Mutations in a nanobody designed against an eCIS core domain-containing protein

The target is an eCIS core domain-containing protein from Bacteroidota.

Target sequence: MKVRIKENSLLAKIAARKMKADKVAIVFGNTIHLHQTTRTEFLDNKEWVCHELKHVEQYKRNGFVVFICKYLFDWLKNGYYNNKFEVEARRSELEIEKIKTTEFI

Starting nanobody, numbered sequentially along the chain: EVQLVESGGGLVQPGGSLRLSCAASGRTSSSYARGWFRQAPGQEREFVALIGVGGSITDYSDSAKGRFTISRDNAKNTVYLQMNSLKPEDTGVYFCAALSPFSMTPLYWGQGTQVTVSS

This is the structural model for those sequences.
Amino acid sequence: MKVRIKENSLLAKIAARKMKADKVAIVFGNTIHLHQTTRTEFLDNKEWVCHELKHVEQYKRNGFVVFICKYLFDWLKNGYYNNKFEVEARRSELEIEKIKTTEFI
Amino acid sequence: EVQLVESGGGLVQPGGSLRLSCAASGRTSSSYARGWFRQAPGQEREFVALIGVGGSITDYSDSAKGRFTISRDNAKNTVYLQMNSLKPEDTGVYFCAALSPFSMTPLYWGQGTQVTVSS
């Protein structure tokens, strides 16, 4: 699986400001957008990487537009924490072997 | 290395209110998101509410939405759960948790405080 990492992303910076968060990673399609964390720092946090890789898989499995619609619909029904896509991503955080089969570009 | 201590539980009548508190200690305790979970006898521990590091992001379970309010006081490293319009089904042990600021995965748990809603 090919996954792009974009450091110093404006999208991630906006998300970080709204969340009042320091370091942010946000997935859009096959791209993990980073704010206040480098590619190297992010990749060293294996549980976090696996979490975001699951979101990339969810985009790929459903298609870009369909995933966004399903995610937002589930979010309206179940909220953020119990969103089925977030539950799936948290459950995937220990699947560190996926990192080895992922090409980061 | 984060320690969490809940307080404020007790016995209350249906329709009543309680305010739970969770004091955190540890060098980096302010860097975590915080959450409340509850467990009724014979049930799995379930999500109730969370609040992000900066305090602007909140999320509630369906059963909590509209009745419960989570807040945090970063100066005191303390998170609160204001519970209003309590129902017998809210009975259980309430746990606070320190959550990953990145994924909201629970990392540290308190010991729990009992909430009983009964006439």

All structures and effects described here are computational predictions, not measurements, and may not reflect real binding.

Mutant 1. For S56A with S103G, the prediction is that binding is sharply down. In the nanobody's CDR2, Ala56 rests against target Lys20 as serine did. In CDR3, Ser103 lay against target His51 and hydrogen-bonded to Glu93, whereas glycine makes only a backbone hydrogen bond to Arg90. Losing this polar side chain is the likelier cause, although the mutations are not separated.

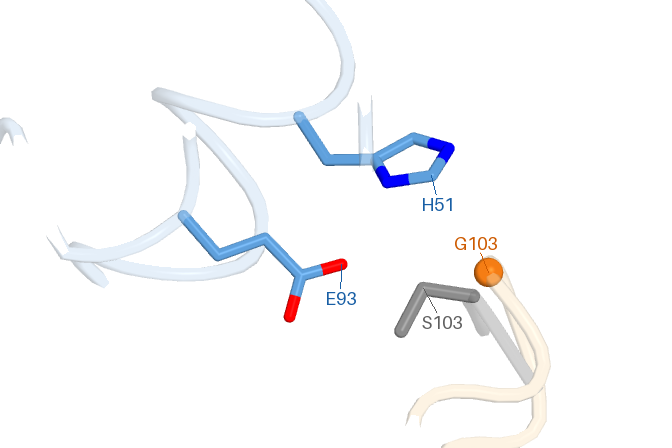
S103G near target His51 and Glu93, with the old side chain in gray, the new residue in orange and target residues in blue. Throughout, dashed lines are the polar contacts of just the one model drawn; a bond that most other predictions lack is treated as absent in the text.

Mutant 2. The predicted binding outcome for D59E with P106G, relative to the parent sequence, is a large loss. Asp59 in CDR2 contacts target Gly79 and Tyr80 and hydrogen-bonds to the backbone of Tyr80 and Tyr81, while Pro106 in CDR3 grazes Tyr81. The mutant has no reliable bound arrangement. Glutamate may overreach the backbone site, or glycine may loosen CDR3.

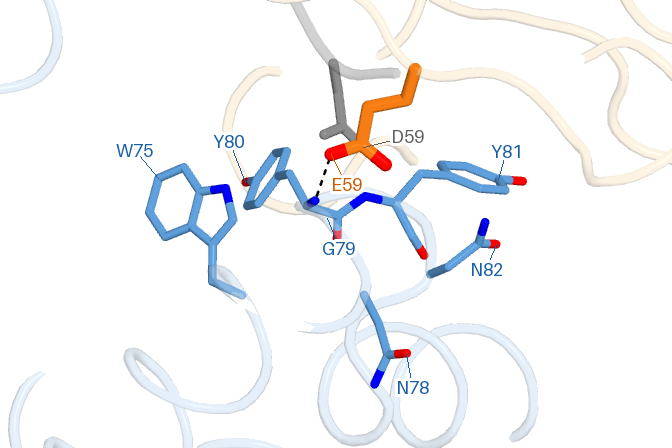
D59E near target Gly79, Tyr80 and Tyr81.

Mutant 3. F102Q with P106F, as modeled, appears to impair binding severely. Phe102 in CDR3 originally lies against target Lys23 and Trp48, but the mutant cannot be placed with confidence. Glutamine gives up a ring suited to those surfaces, and phenylalanine at 106 replaces a rigid proline with bulk. Either could be responsible.

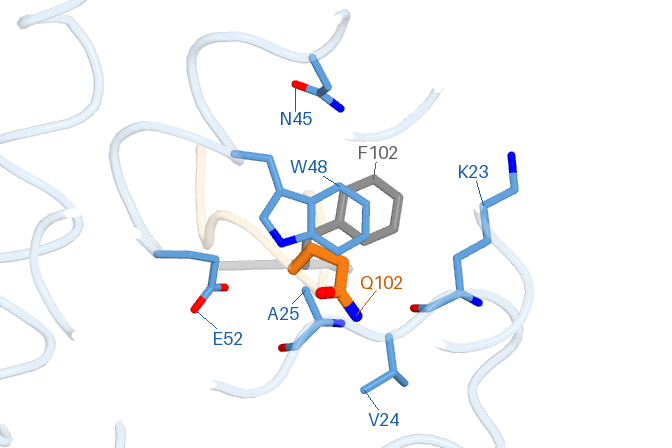
F102Q, overlaid on the parent's pose, near target Lys23 and Trp48.

Mutant 4. Predicted affinity following S103K is much lower. Lysine might seem a natural partner for target Glu93, yet the serine's contacts with His51 and Glu93 give way to an uncertain binding mode. The site probably accommodates a long, positively charged side chain poorly.

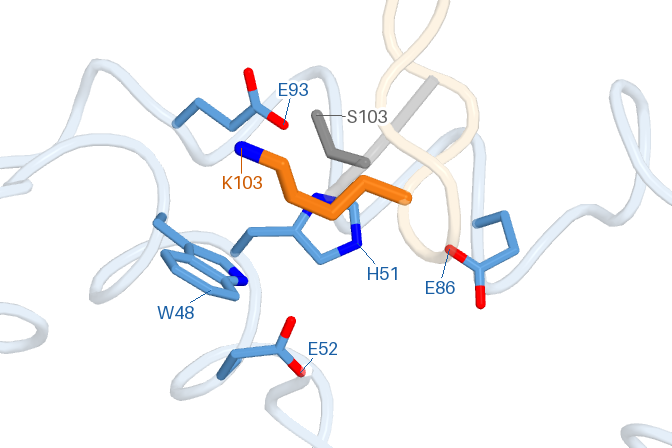
S103K near target Trp48, His51 and Glu93.

Mutant 5. For S56G, the prediction is that binding is up. Where serine pressed on target Lys20, glycine only brushes Lys18, Met19 and Lys20. Such light contacts do not explain the gain, but glycine's backbone freedom may help CDR2 settle. This mutant becomes the parent sequence.

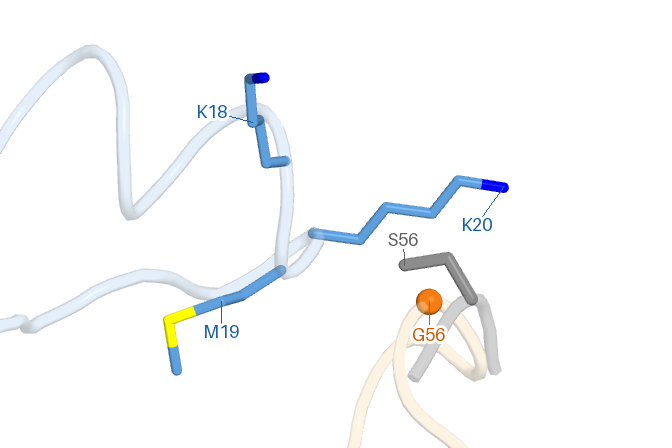
S56G near target Lys18, Met19 and Lys20.

Mutant 6. Against the new parent, the computed outcome for D59T with P106F is a large loss in binding. No dependable pose remains. Threonine lacks the carboxylate with which Asp59 can engage the target backbone at Tyr80 and Tyr81. However, P106F also occurs in mutant 3 and could account for the loss itself.

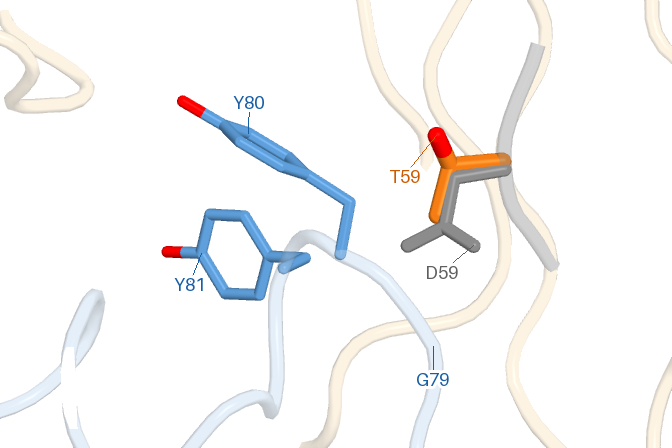
D59T, overlaid on the parent's pose, near target Gly79, Tyr80 and Tyr81.

Mutant 7. The model suggests that G54Y with D59E greatly impairs binding. Gly54 in CDR2 just reaches target Lys20 in the parent, and the mutant's placement is uncertain. Tyrosine may crowd or reshape the loop, while glutamate may disrupt the hydrogen bonds from position 59 to the target backbone, as suspected in mutant 2.

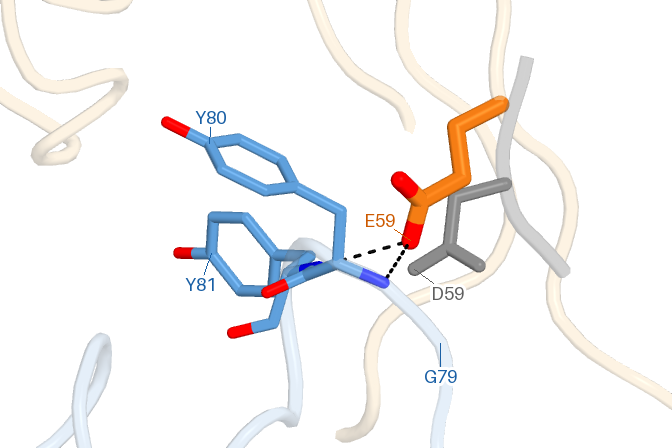
D59E near target Gly79, Tyr80 and Tyr81.

Mutant 8. Affinity following G54K with T105I is expected to be far lower. Thr105 in CDR3 hydrogen-bonds to target Glu93, which the isoleucine side chain cannot do, and Lys54 would bring positive charge near target Lys20. With no credible bound structure, neither explanation can be singled out.

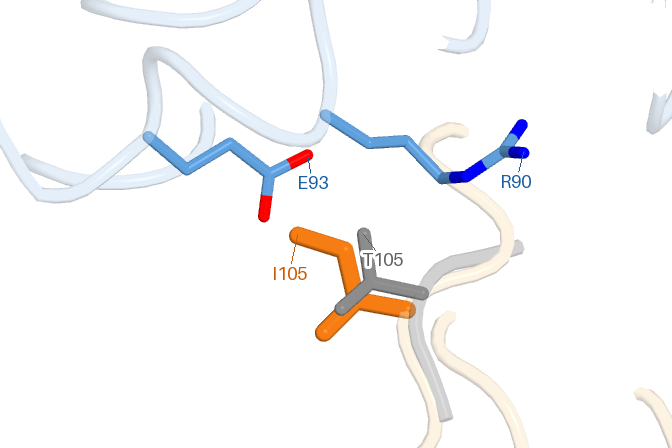
T105I, overlaid on the parent's pose, near target Arg90 and Glu93.

Mutant 9. For G56K, the prediction is that binding is down. Lysine replaces glycine's light touches with firmer contact against target Lys20, and the nanobody's Phe102 regains contact with Lys23. The added contacts may be outweighed by lost backbone freedom or by repulsion from target Lys18 and Lys20.

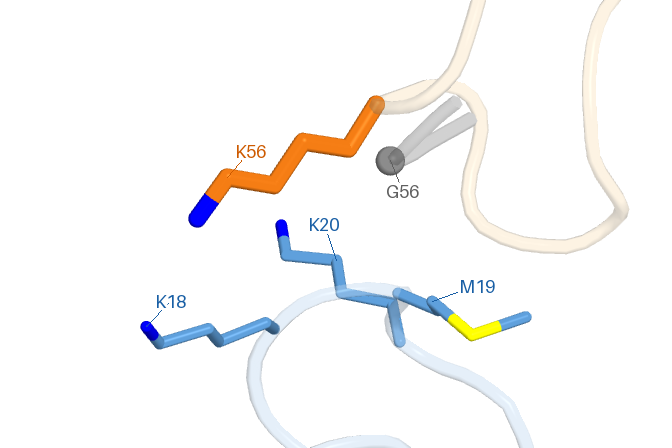
G56K near target Lys18, Met19 and Lys20.

Mutant 10. The predicted outcome for I57F with F102Y, compared with the parent, is a gain in binding. In CDR2, Ile57 reached only target Met19, whereas phenylalanine also meets Trp75 and Tyr80, plausibly filling a hydrophobic patch more completely. Tyr102 keeps the phenylalanine's contact with target Trp48 and adds Lys23. Either mutation may contribute, and both join S56G in the parent sequence.

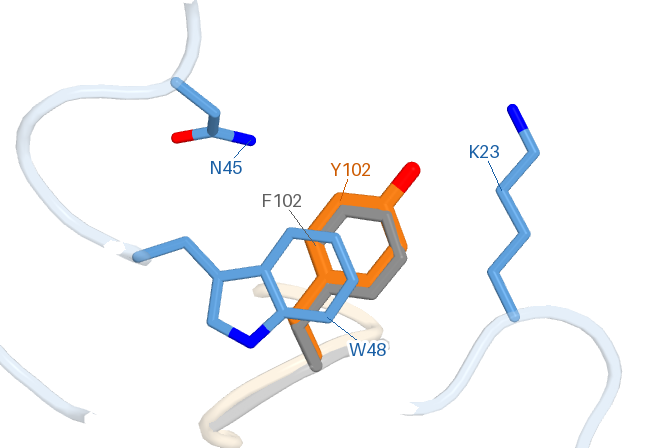
F102Y near target Lys23, Asn45 and Trp48.

Mutant 11. D59L with the reversion Y102F appears in the model to impair binding. Phe102 touches target Lys23 and Trp48 just as tyrosine did. Leu59 lies against target Tyr80 and Tyr81 but loses aspartate's hydrogen bonds to their backbone. The nanobody's Met104 gains a backbone hydrogen bond to Tyr81 but leaves Tyr80, and its Phe57 leaves Trp75 and Tyr80. These shifts suggest that Asp59 positions its neighbors, although the reversion may also matter.

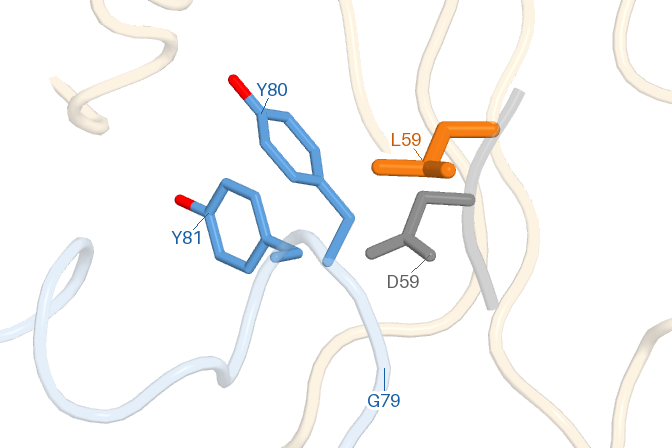
D59L near target Gly79, Tyr80 and Tyr81.

Mutant 12. Computed affinity following S103G with P106G is much lower. Gly103 loses the hydrogen bond to target Glu93 and only skims His51, Arg90 and Glu93. Gly106 no longer maintains even proline's faint contact with target Tyr81. The pair probably leaves CDR3 both less anchored and more flexible.

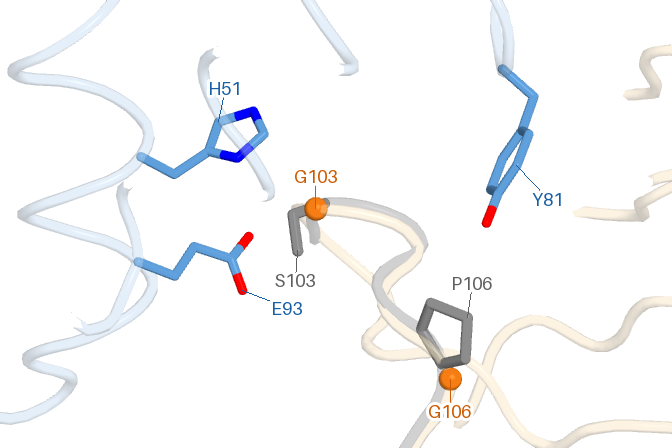
S103G and P106G near target His51, Tyr81 and Glu93.

Mutant 13. For T105S, the prediction is that binding is essentially flat. Serine preserves the hydrogen bond to target Glu93, suggesting that the hydroxyl matters more than threonine's methyl group. The parent keeps Thr105.

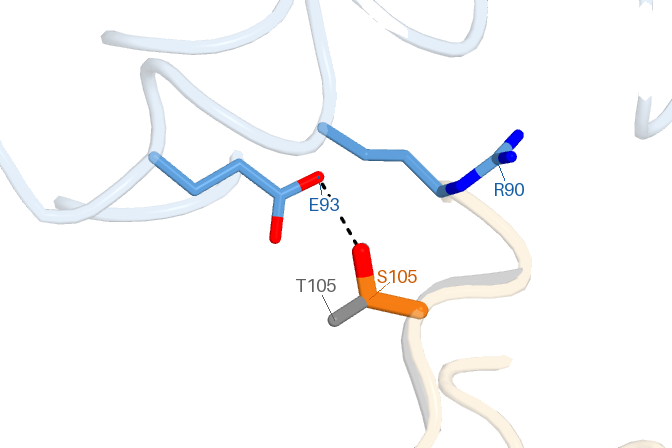
T105S near target Arg90 and Glu93.

Mutant 14. The expected binding outcome for D59W with S103R is a large loss relative to the parent. Arg103 forms a salt bridge with target Glu93 in place of serine's hydrogen bond, keeps His51 and adds Glu47 and Trp48. Trp59 contacts target Trp75 and Tyr80 but forfeits the hydrogen bonds to the target backbone. The nanobody's Phe57 loses Trp75, while its Met104 gains a backbone hydrogen bond to Tyr81. Lost anchoring at 59 or a poor fit at 103, as inferred for lysine, may outweigh the new contacts.

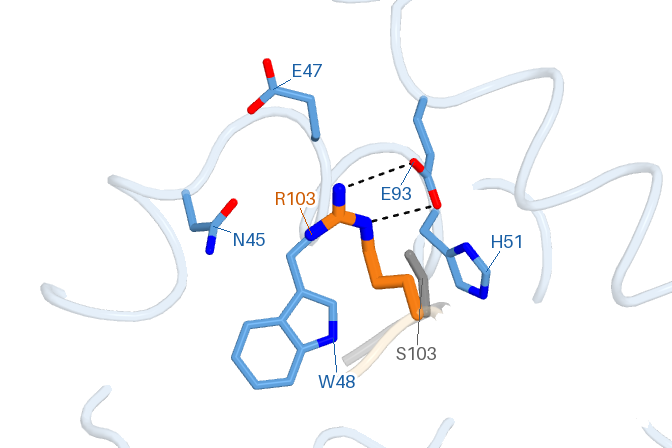
S103R near target Glu47, Trp48, His51 and Glu93.

Mutant 15. As modeled, S103N leaves binding largely unaffected. Asparagine retains serine's contact with target His51 and hydrogen bond to Glu93, and fits more closely against Trp48 and Glu93. A neutral hydrogen-bond donor seems sufficient here, and Ser103 stays in the parent.

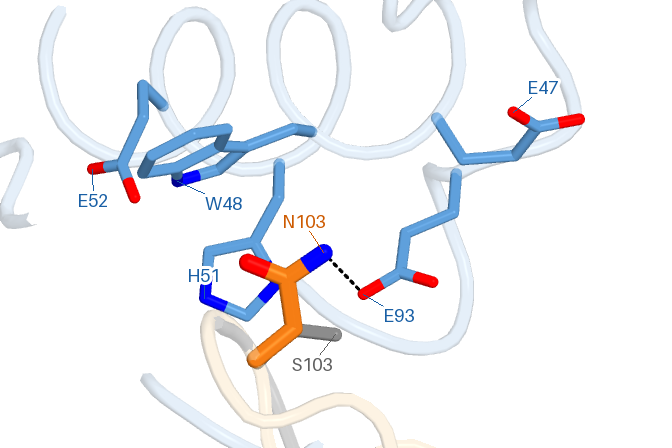
S103N near target Trp48, His51 and Glu93.

Mutant 16. Predicted affinity following S103Q with M104L is about unchanged. Glutamine makes the same contacts as asparagine, including the hydrogen bond to target Glu93. In CDR3, Leu104 keeps methionine's contact with target Tyr80 but loses Tyr81, which the nanobody's Pro106 now meets more fully. Its Phe57 also loses target Trp75. These small changes may balance out, and neither mutation is retained.

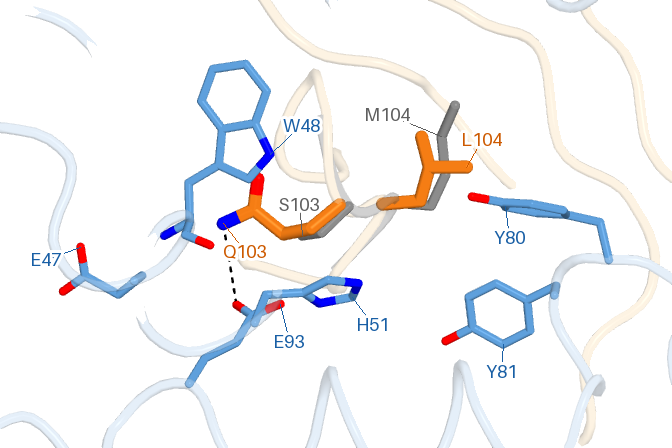
S103Q and M104L near target His51, Tyr80, Tyr81 and Glu93.

Mutant 17. For Y102W with P106Q, the prediction is that binding is sharply down. Trp102 keeps tyrosine's contact with target Trp48 but loses Lys23, while Gln106 turns proline's slight contact with target Tyr81 into a hydrogen bond. These contacts alone hardly explain so large a drop. The bigger ring may fit poorly, or CDR3 may need proline to hold its shape.

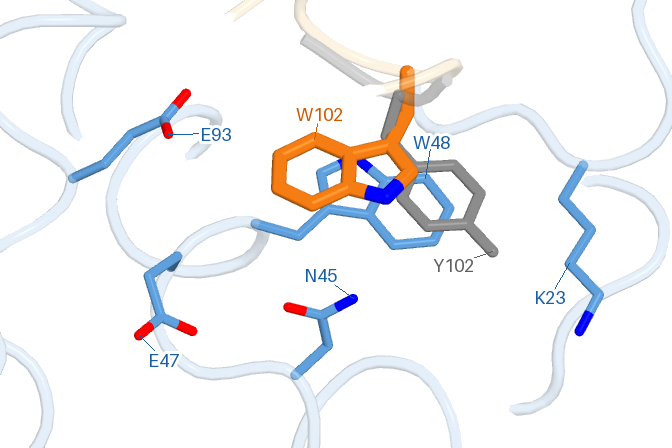
Y102W near target Lys23 and Trp48.

The best design overall is mutant 10, carrying S56G, I57F and F102Y. Its interface is modeled with confidence, and its predicted binding is far better than that of the starting nanobody.

Final sequence: EVQLVESGGGLVQPGGSLRLSCAASGRTSSSYARGWFRQAPGQEREFVALIGVGGGFTDYSDSAKGRFTISRDNAKNTVYLQMNSLKPEDTGVYFCAALSPYSMTPLYWGQGTQVTVSS

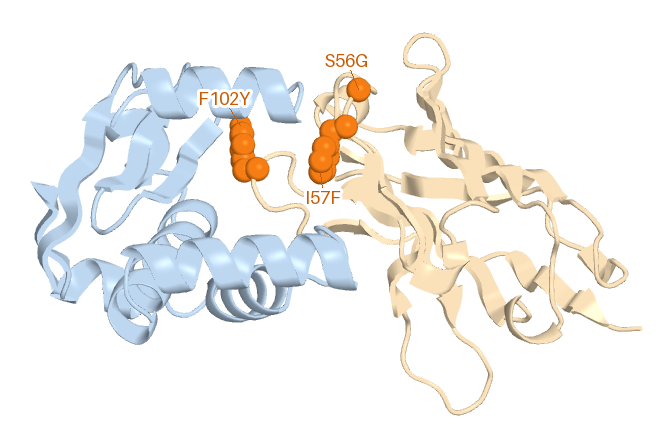
The final complex, with the target in pale blue, the nanobody in pale orange and the side chains that differ from the start as orange spheres.

The predictions favor hydrophobic coverage of the target's aromatic residues, supported by well-placed hydrogen bonds. The nanobody's framework Phe37 and Phe47 and its CDR2 Leu50, none of them varied, lie against target Tyr81. Phe57 spans target Met19, Trp75 and Tyr80, while methionine, or apparently leucine, at 104 covers Tyr80. Tyrosine or phenylalanine at 102 suits target Lys23 and Trp48.

For the polar contacts, the predictions favor aspartate at nanobody position 59 to engage the backbone of target Tyr80 and Tyr81. Target Glu93 is best served by neutral donors: serine, asparagine or glutamine at 103, and threonine or serine at 105. Glycine is preferred at 56.

The predictions argue against lysine at nanobody positions 56 and 103. They also discourage glycine or arginine at 103, isoleucine at 105, glutamine or tryptophan at 102, and replacement of Gly54, Asp59 or Pro106, although these changes occur only in double mutants and their individual effects remain uncertain.